Client: The target is an SH3 domain-containing protein from Sphingomonadales.

Target sequence: MRLADRVFAPHYAAPVLMVVSRATALRAARESDSDVRTGLVPGDVFEVFELAGGNAWGKAPGCGLVGYLDETALVRASS

Starting nanobody, numbered sequentially: QVQLQESGGGLVQAGGSLRLSCAASGNSISDDLMGWYRQAPGKEREFVAAIYSDGRAYYADSVKGRFTISRDNAKNTVYLQMNSLKPEDTAVYYCASLYSGYWGQGTQVTVSS

Co-folded model of the target and the binder:
């Protein structure tokens, strides 16, 4: 269990901005069949706090929802 | 509520430059994550660039090194400087306020070879 995955304070590190490359689901948990919180479409941005276990954990701007999505559905935006 | 208005589009030769502006009115965008997107006919909307309130900027790989996003919070405005333009950059360009969810009407950019 990782409490840090659920309560990552803003003063630790800025998230990495990534871009959705294919339609995907923002889920409540790491399991691929967990409850869907919202759908994301290509071009949506996602603020990634952590990449682990095939998932990206982060926040969808606009709706403010935090959750897990398949990391293969993201591409890095170059800084 | 925020209204976003793009300007600066037009026809330009390949290798040329354009500067797009996105003026916001109705409310401040100084705390928002601002972005530029583009859409060519028959294609899905594509991420181009985004800039945080603190000036951190992010780019799609296809435009990195050629395009620069910037902001002037005192003018409530976001810019996209587009250099070394290619025919593949031809699209309608949209400004967006990504936290608040507002979009401009778009400005046409056409790059002729």
């Amino acid at each position: 269990m990782r409490l840090a995955d659920r309560v990552f304070a803003p003063h630790y590190a800025a998230p990495v901005l990534m871009v959705v490359s294919r339609a995907t689901a923002l889920r409540a948990a790491r399991e691929s069949d967990s409850d869907v919180r919202t759908g994301l479409v290509p071009g949506d941005v996602f603020e990634v706090f952590e990449l682990a276990g095939g998932n990206a954990w982060g926040k969808a701007p606009g709706c403010g929802l935090v959750g897990y999505l398949d990391e293969t559905a993201l591409v890095r935006a170059s800084s | 509520q925020v209204q976003l208005q793009e300007s600066g589009g037009g026809l330009v030769q390949a290798g040329g430059s354009l500067r797009l502006s996105c003026a916001a009115s109705g409310n401040s965008i100084s705390d928002d994550l601002m972005g530029w997107y583009r859409q060519a006919p028959g294609k899905e909307r594509e991420f181009v660039a985004a800039i945080y309130s603190d000036g951190r900027a992010y780019y799609a790989d296809s435009v990195k090194g050629r395009f620069t996003i910037s902001r002037d919070n005192a003018k409530n405005t976001v810019y996209l400087q587009m250099n070394s333009l290619k025919p593949e950059d031809t699209a309608v360009y949209y400004c967006a306020s990504l936290y608040s969810g507002y979009w401009g009407q778009g400005t046409q950019v056409t790059v002729s070879s």

Consultant: All structures and binding effects discussed here come from computer prediction, not from laboratory measurement.

Client: In the first round, is binding gained or reduced with Tyr52Arg in the nanobody?

Consultant: Reduced, and sharply, the prediction says. Tyr52, in the binder's CDR2 loop, rests against the target's Leu17 and Glu47 and hydrogen-bonds to that glutamate. Arginine might seem a natural partner for an acid, but the variant finds no reliable binding position. Opposite charge apparently cannot replace the fit of the tyrosine ring and its hydroxyl.

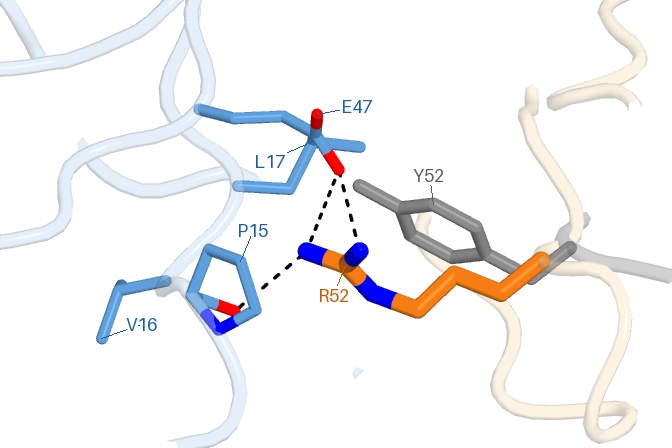
Tyr52Arg beside the target's Leu17 and Glu47, with the old side chain gray, the new one orange and target residues blue. In every panel, a dashed line is a polar contact in that particular model; a bond that most other predictions lack is treated as absent in the text.

Client: Does the Tyr99Met variant retain less affinity than the current lead, the starting design?

Consultant: Yes, it is predicted to retain far less. Tyr99, in CDR3, also hydrogen-bonds to the target's Glu47, and lies against both it and Pro61. Methionine has neither a flat ring nor a hydroxyl to donate that bond, which may be why its complex remains uncertain.

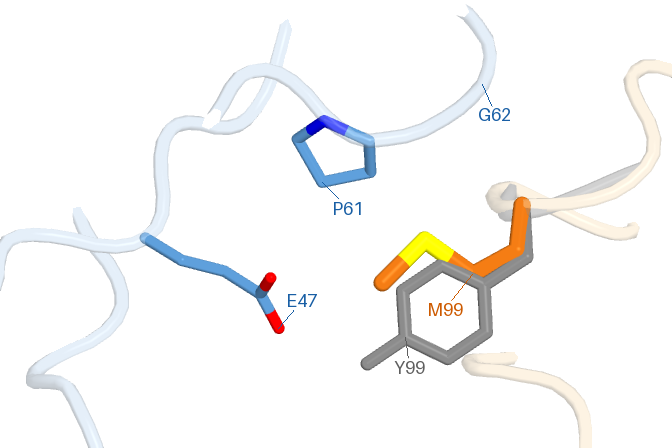
Tyr99Met laid onto the earlier design's pose, with the target's Glu47, Pro61 and Gly62.

Client: What impact does Asp54Tyr have on binding strength?

Consultant: Predicted binding strength increases. Neither aspartate nor tyrosine at this CDR2 position touches the target consistently, so the contacts don't explain the gain. Removing a negative charge or altering the loop's shape could matter, but that is conjecture. The edit is kept, and this variant becomes the current lead.

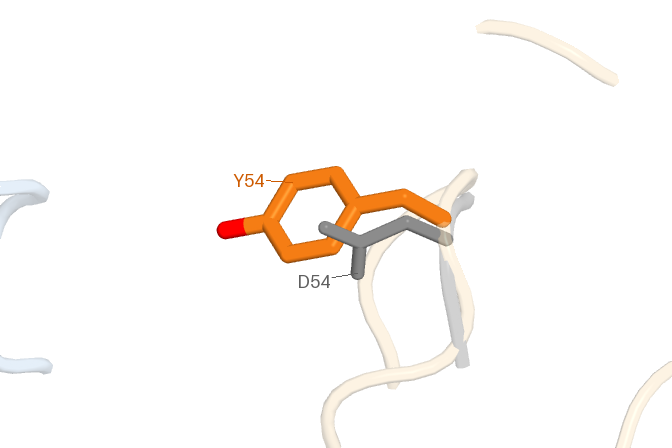
Asp54Tyr, with no target residue close enough to be drawn.

Client: Is binding gained or reduced with Tyr52Lys?

Consultant: Greatly reduced, as modelled. In the current lead, Tyr52 leans on the target's Glu47 and hydrogen-bonds to it. With lysine, no convincing complex emerges. As with arginine, a flexible, positively charged side chain seems a poor substitute for a rigid ring holding a donor in place.

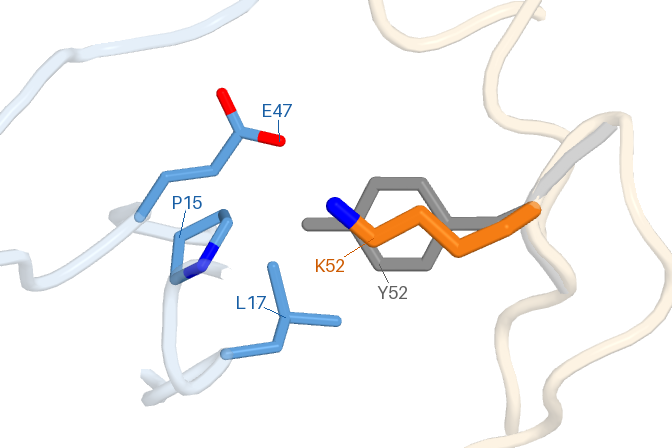
Tyr52Lys laid onto the earlier design's pose, near the target's Leu17 and Glu47.

Client: Does Leu98Met leave less affinity than the current lead has?

Consultant: Yes, less is expected. The binder's Leu98, in CDR3, sits against the target's Val45 and forms a backbone hydrogen bond with Gly62. Methionine preserves both, but the framework residue Tyr37 stops pressing against the target's Gly43. Perhaps the unbranched side chain seats the binder a little differently from leucine.

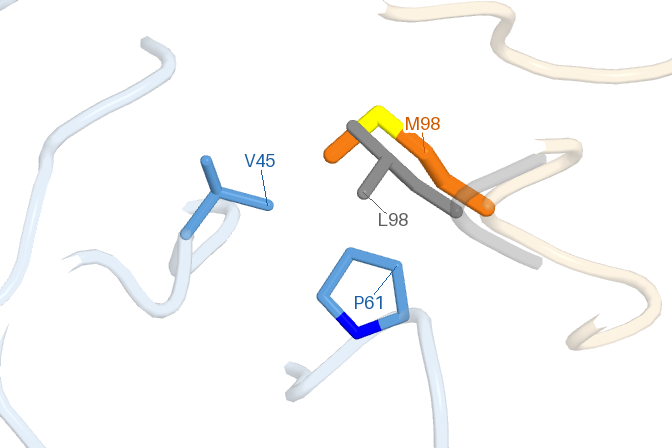
Leu98Met with the target's Val45 and Pro61.

Client: How does Tyr59Met affect binding strength?

Consultant: It is essentially unaffected in the prediction. The binder's position 59, in CDR2, hydrogen-bonds to the target's Ser78 backbone to backbone, which methionine can do just as well. Neighbouring Tyr58 gains contact with the target's Val16 and a hydrogen bond to the Leu17 backbone, without a net benefit. The current lead keeps Tyr59.

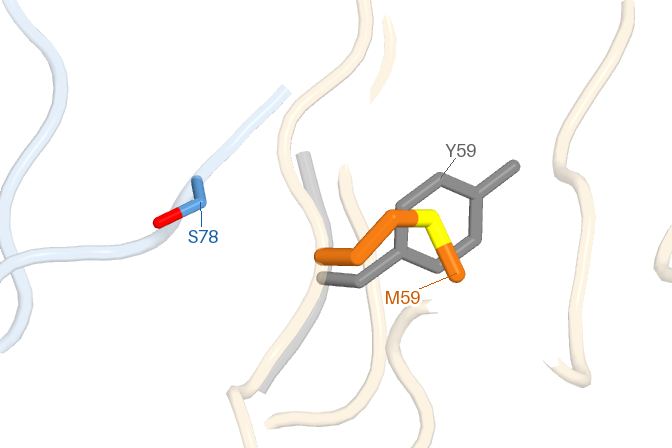
Tyr59Met with the target's Ser78.

Client: Is binding gained or reduced with Leu33Ile?

Consultant: Computed binding is heavily reduced. Leu33, in CDR1, only grazes the target's Leu17, Val45, Glu47 and Pro61, yet with isoleucine the binder has no dependable placement. Such light contacts hardly account for the drop. Isoleucine branches closer to the backbone, so it might disturb the binder's own packing at the centre of the site.

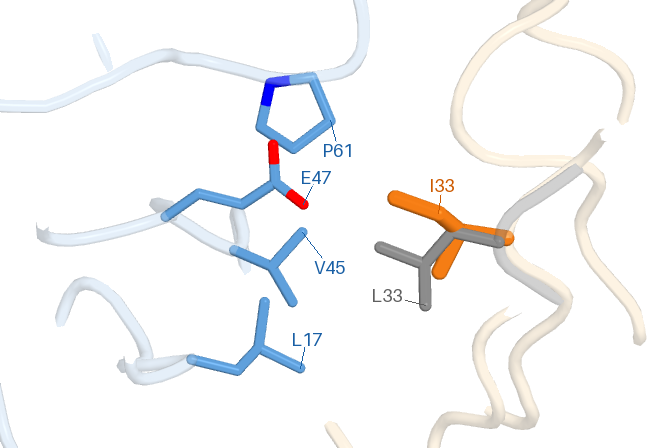
Leu33Ile laid onto the earlier design's pose, facing the target's Leu17, Val45, Glu47 and Pro61.

Client: Does the Tyr52Asp variant retain less affinity than the current lead?

Consultant: Yes, much less, by prediction, and how it would dock is unclear. Aspartate gives up the ring that lies against the target's Glu47 and the hydroxyl that can donate a hydrogen bond to it. It also brings a negative charge toward another, probably worsening the mismatch.

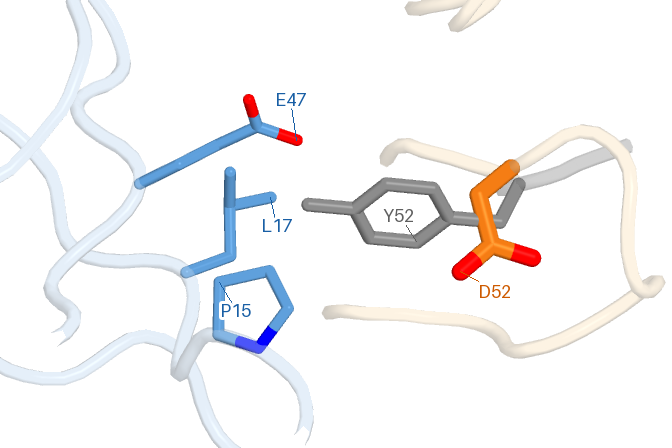
Tyr52Asp laid onto the earlier design's pose, near the target's Leu17 and Glu47.

Client: What does Tyr59Phe do to binding strength?

Consultant: Modelled strength stays about the same. The backbone bond to the target's Ser78 survives, suggesting that this tyrosine's hydroxyl contributes little. Elsewhere the binder's Leu98 loses its backbone bond with the target's Gly62, at no evident cost. The edit is not carried forward.

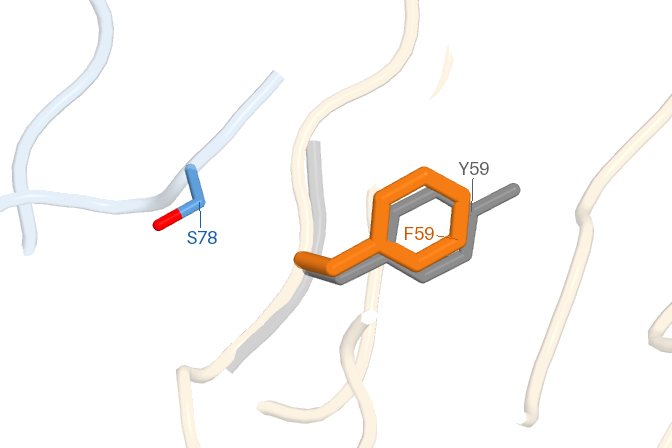
Tyr59Phe with the target's Ser78.

Client: Is binding gained or reduced with Tyr99Trp?

Consultant: A large reduction is predicted. Tryptophan still lies against the target's Pro61 and now reaches its Lys59, but both the packing and the hydrogen bond with Glu47 disappear. The bigger ring seems unable to present its donor where tyrosine does, and the new contact does not compensate.

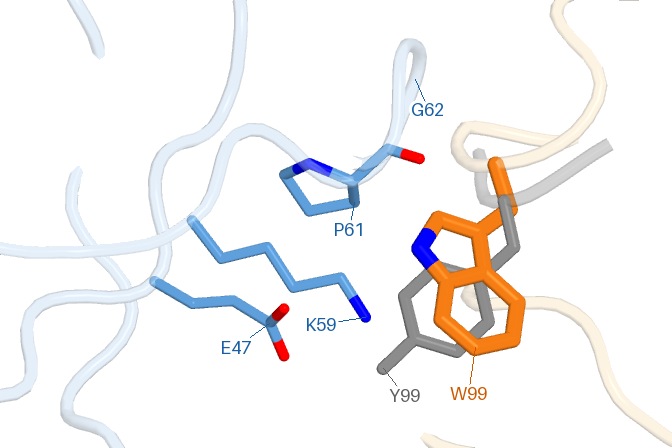
Tyr99Trp among the target's Glu47, Lys59, Pro61 and Gly62.

Client: Does Tyr99His retain less affinity than the current lead?

Consultant: Yes, it is expected to retain less, though the loss is milder than with methionine or tryptophan. Histidine keeps the hydrogen bond to the target's Glu47 and the packing against Glu47 and Pro61. However, the binder's Tyr37 no longer rests on Gly43, nor its Leu98 on Val45. The shorter side chain may reach the glutamate only by shifting its surroundings.

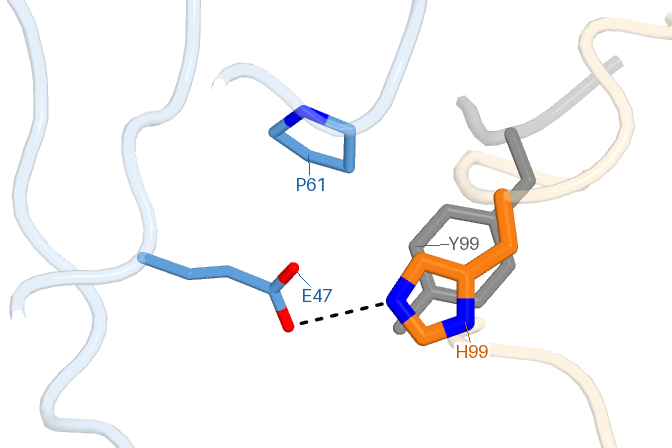
Tyr99His with the target's Glu47 and Pro61.

Client: What is the impact of Leu98Ala on binding strength?

Consultant: Predicted strength decreases steeply, and no trustworthy arrangement appears. Alanine could in principle keep the backbone bond to the target's Gly62, but its methyl group offers little cover for Val45. Together with the methionine result, this suggests that both hydrophobic bulk and shape matter here.

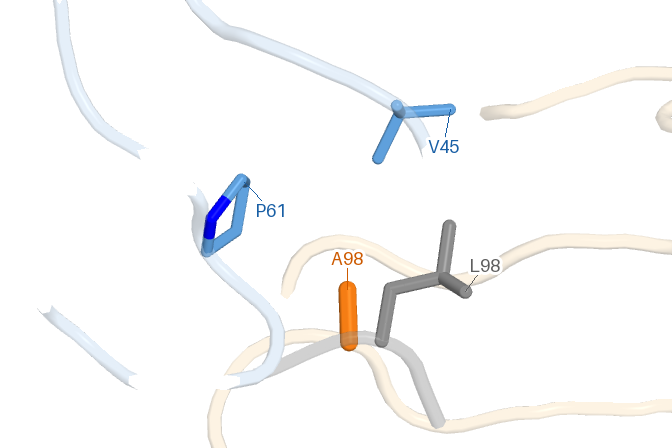
Leu98Ala with the target's Val45 and Pro61.

Client: Is binding gained or reduced with Tyr99Phe?

Consultant: Severely reduced, in the prediction, with the binder's position left in doubt. Phenylalanine keeps a ring that could lie against the target's Pro61 and lacks only the hydroxyl. That points to the hydrogen bond with Glu47 as central, consistent with histidine keeping the bond and suffering less.

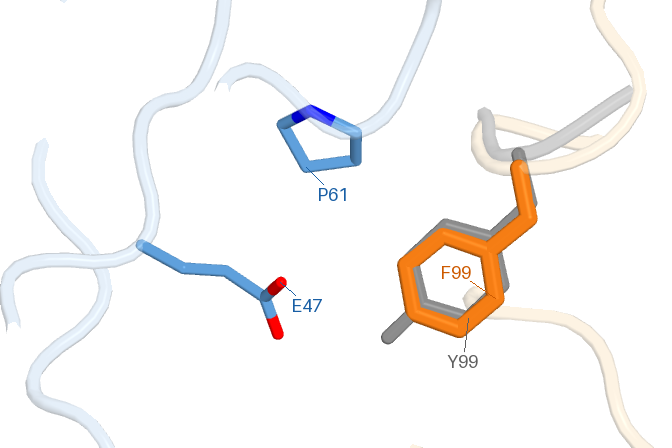
Tyr99Phe with the target's Glu47 and Pro61.

Client: Does the Tyr52Trp variant hold less affinity than the current lead?

Consultant: Yes, its computed affinity is far lower, and it settles into no clear complex. Tryptophan is aromatic and can donate a hydrogen bond, but it is wider and its donor sits elsewhere. It probably cannot reproduce the way tyrosine meets the target's Glu47.

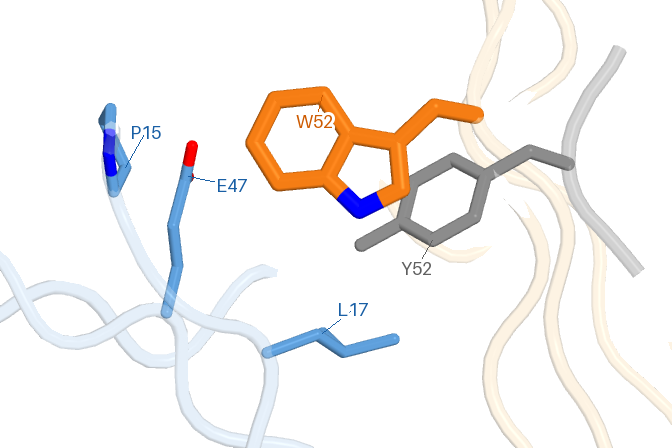
Tyr52Trp with the target's Pro15, Leu17 and Glu47.

Client: How does binding strength respond to Tyr99Leu?

Consultant: It is predicted to fall a long way, with no credible docking. Leucine offers a nonpolar surface for the target's Pro61 but no side-chain hydrogen bond for Glu47. As with methionine and phenylalanine, hydrophobicity alone appears insufficient.

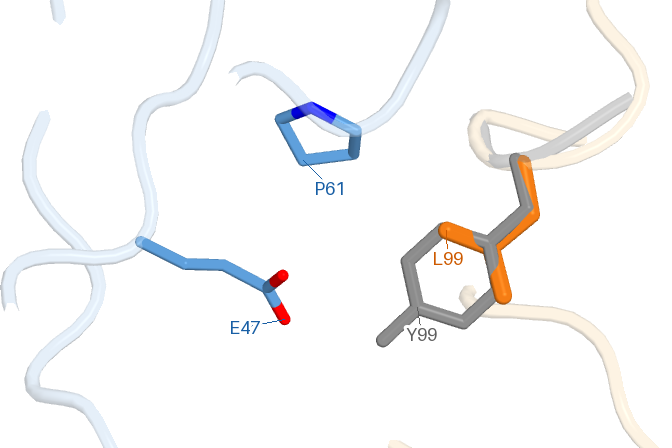
Tyr99Leu laid onto the earlier design's pose, with the target's Glu47 and Pro61.

Client: Is binding gained or reduced with Tyr52Phe?

Consultant: Modelled binding is drastically reduced, and the complex becomes uncertain. Only the hydroxyl is removed, so the hydrogen bond to the target's Glu47 looks essential here too. Since other donors also fare badly, the position seems to need both tyrosine's shape and its hydroxyl.

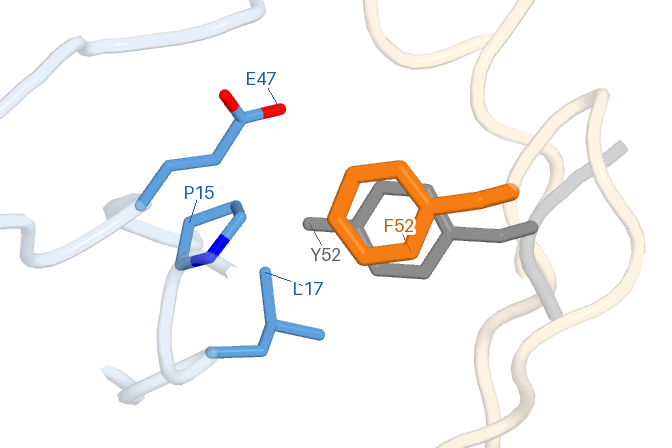
Tyr52Phe with the target's Pro15, Leu17 and Glu47.

Client: Does the Tyr59Thr variant retain less affinity than the current lead?

Consultant: No, it is predicted to hold more. Threonine keeps the backbone bond with the target's Ser78 and adds one from its side chain to that serine's backbone. Its hydroxyl sits close to the main chain, offering something that methionine, phenylalanine and the long tyrosine do not, which plausibly explains the gain. The binder's Phe47 loses contact with the target's Ala77, but this variant still becomes the current lead.

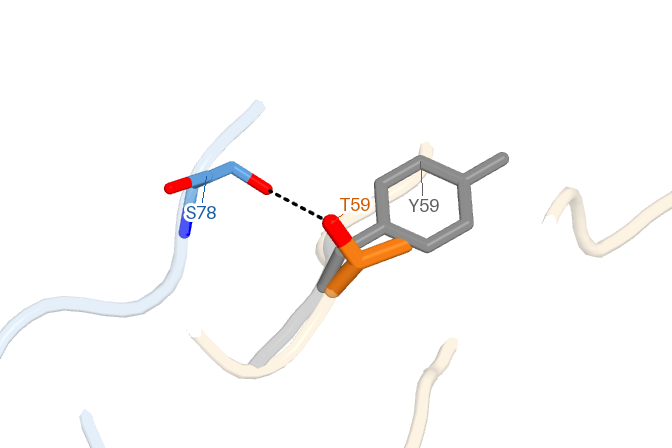
Tyr59Thr with the target's Ser78.

Client: Which design is best overall?

Consultant: The one carrying Asp54Tyr and Tyr59Thr. It is predicted to bind far better than the starting nanobody, although confidence in its interface is only moderate.

Final sequence: QVQLQESGGGLVQAGGSLRLSCAASGNSISDDLMGWYRQAPGKEREFVAAIYSYGRAYTADSVKGRFTISRDNAKNTVYLQMNSLKPEDTAVYYCASLYSGYWGQGTQVTVSS

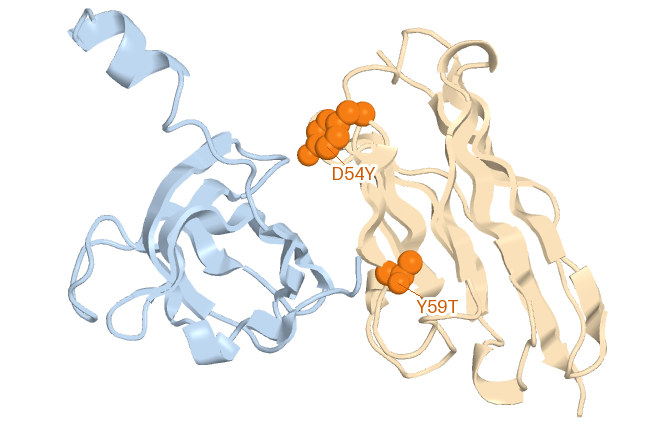
The whole final complex, with the target pale blue, the binder pale orange and the side chains that differ from the start as orange spheres.

Client: What does this target want from a binder?

Consultant: Above all, the predictions favor tyrosines at binder positions 52 and 99, each packing against the target's Glu47 and hydrogen-bonding to it, with Tyr99 also covering Pro61. In the framework, Phe47 supplies a hydrophobic face for the target's Val19 and Val45, while Tyr37 engages Gly43.

Along the end of the target chain, the binder's Tyr58 lies against Ala77 and Ser79, as well as Leu17. Its Asp61 and Lys64 meet Ser78, and its Arg56 hydrogen-bonds to Ser79. These residues and the framework pair go unedited, so their importance is inferred from contacts alone.

The predictions also favor threonine's short, hydroxyl-bearing side chain at 59 and, for unclear reasons, tyrosine over aspartate at 54. They favor keeping leucine at 33 and 98, even though neither shows steady target contact in the final design. They weigh against shrinking Leu98, putting a charge at 52, or trading either Glu47-binding tyrosine for a bulkier ring or a side chain without a hydrogen-bond donor.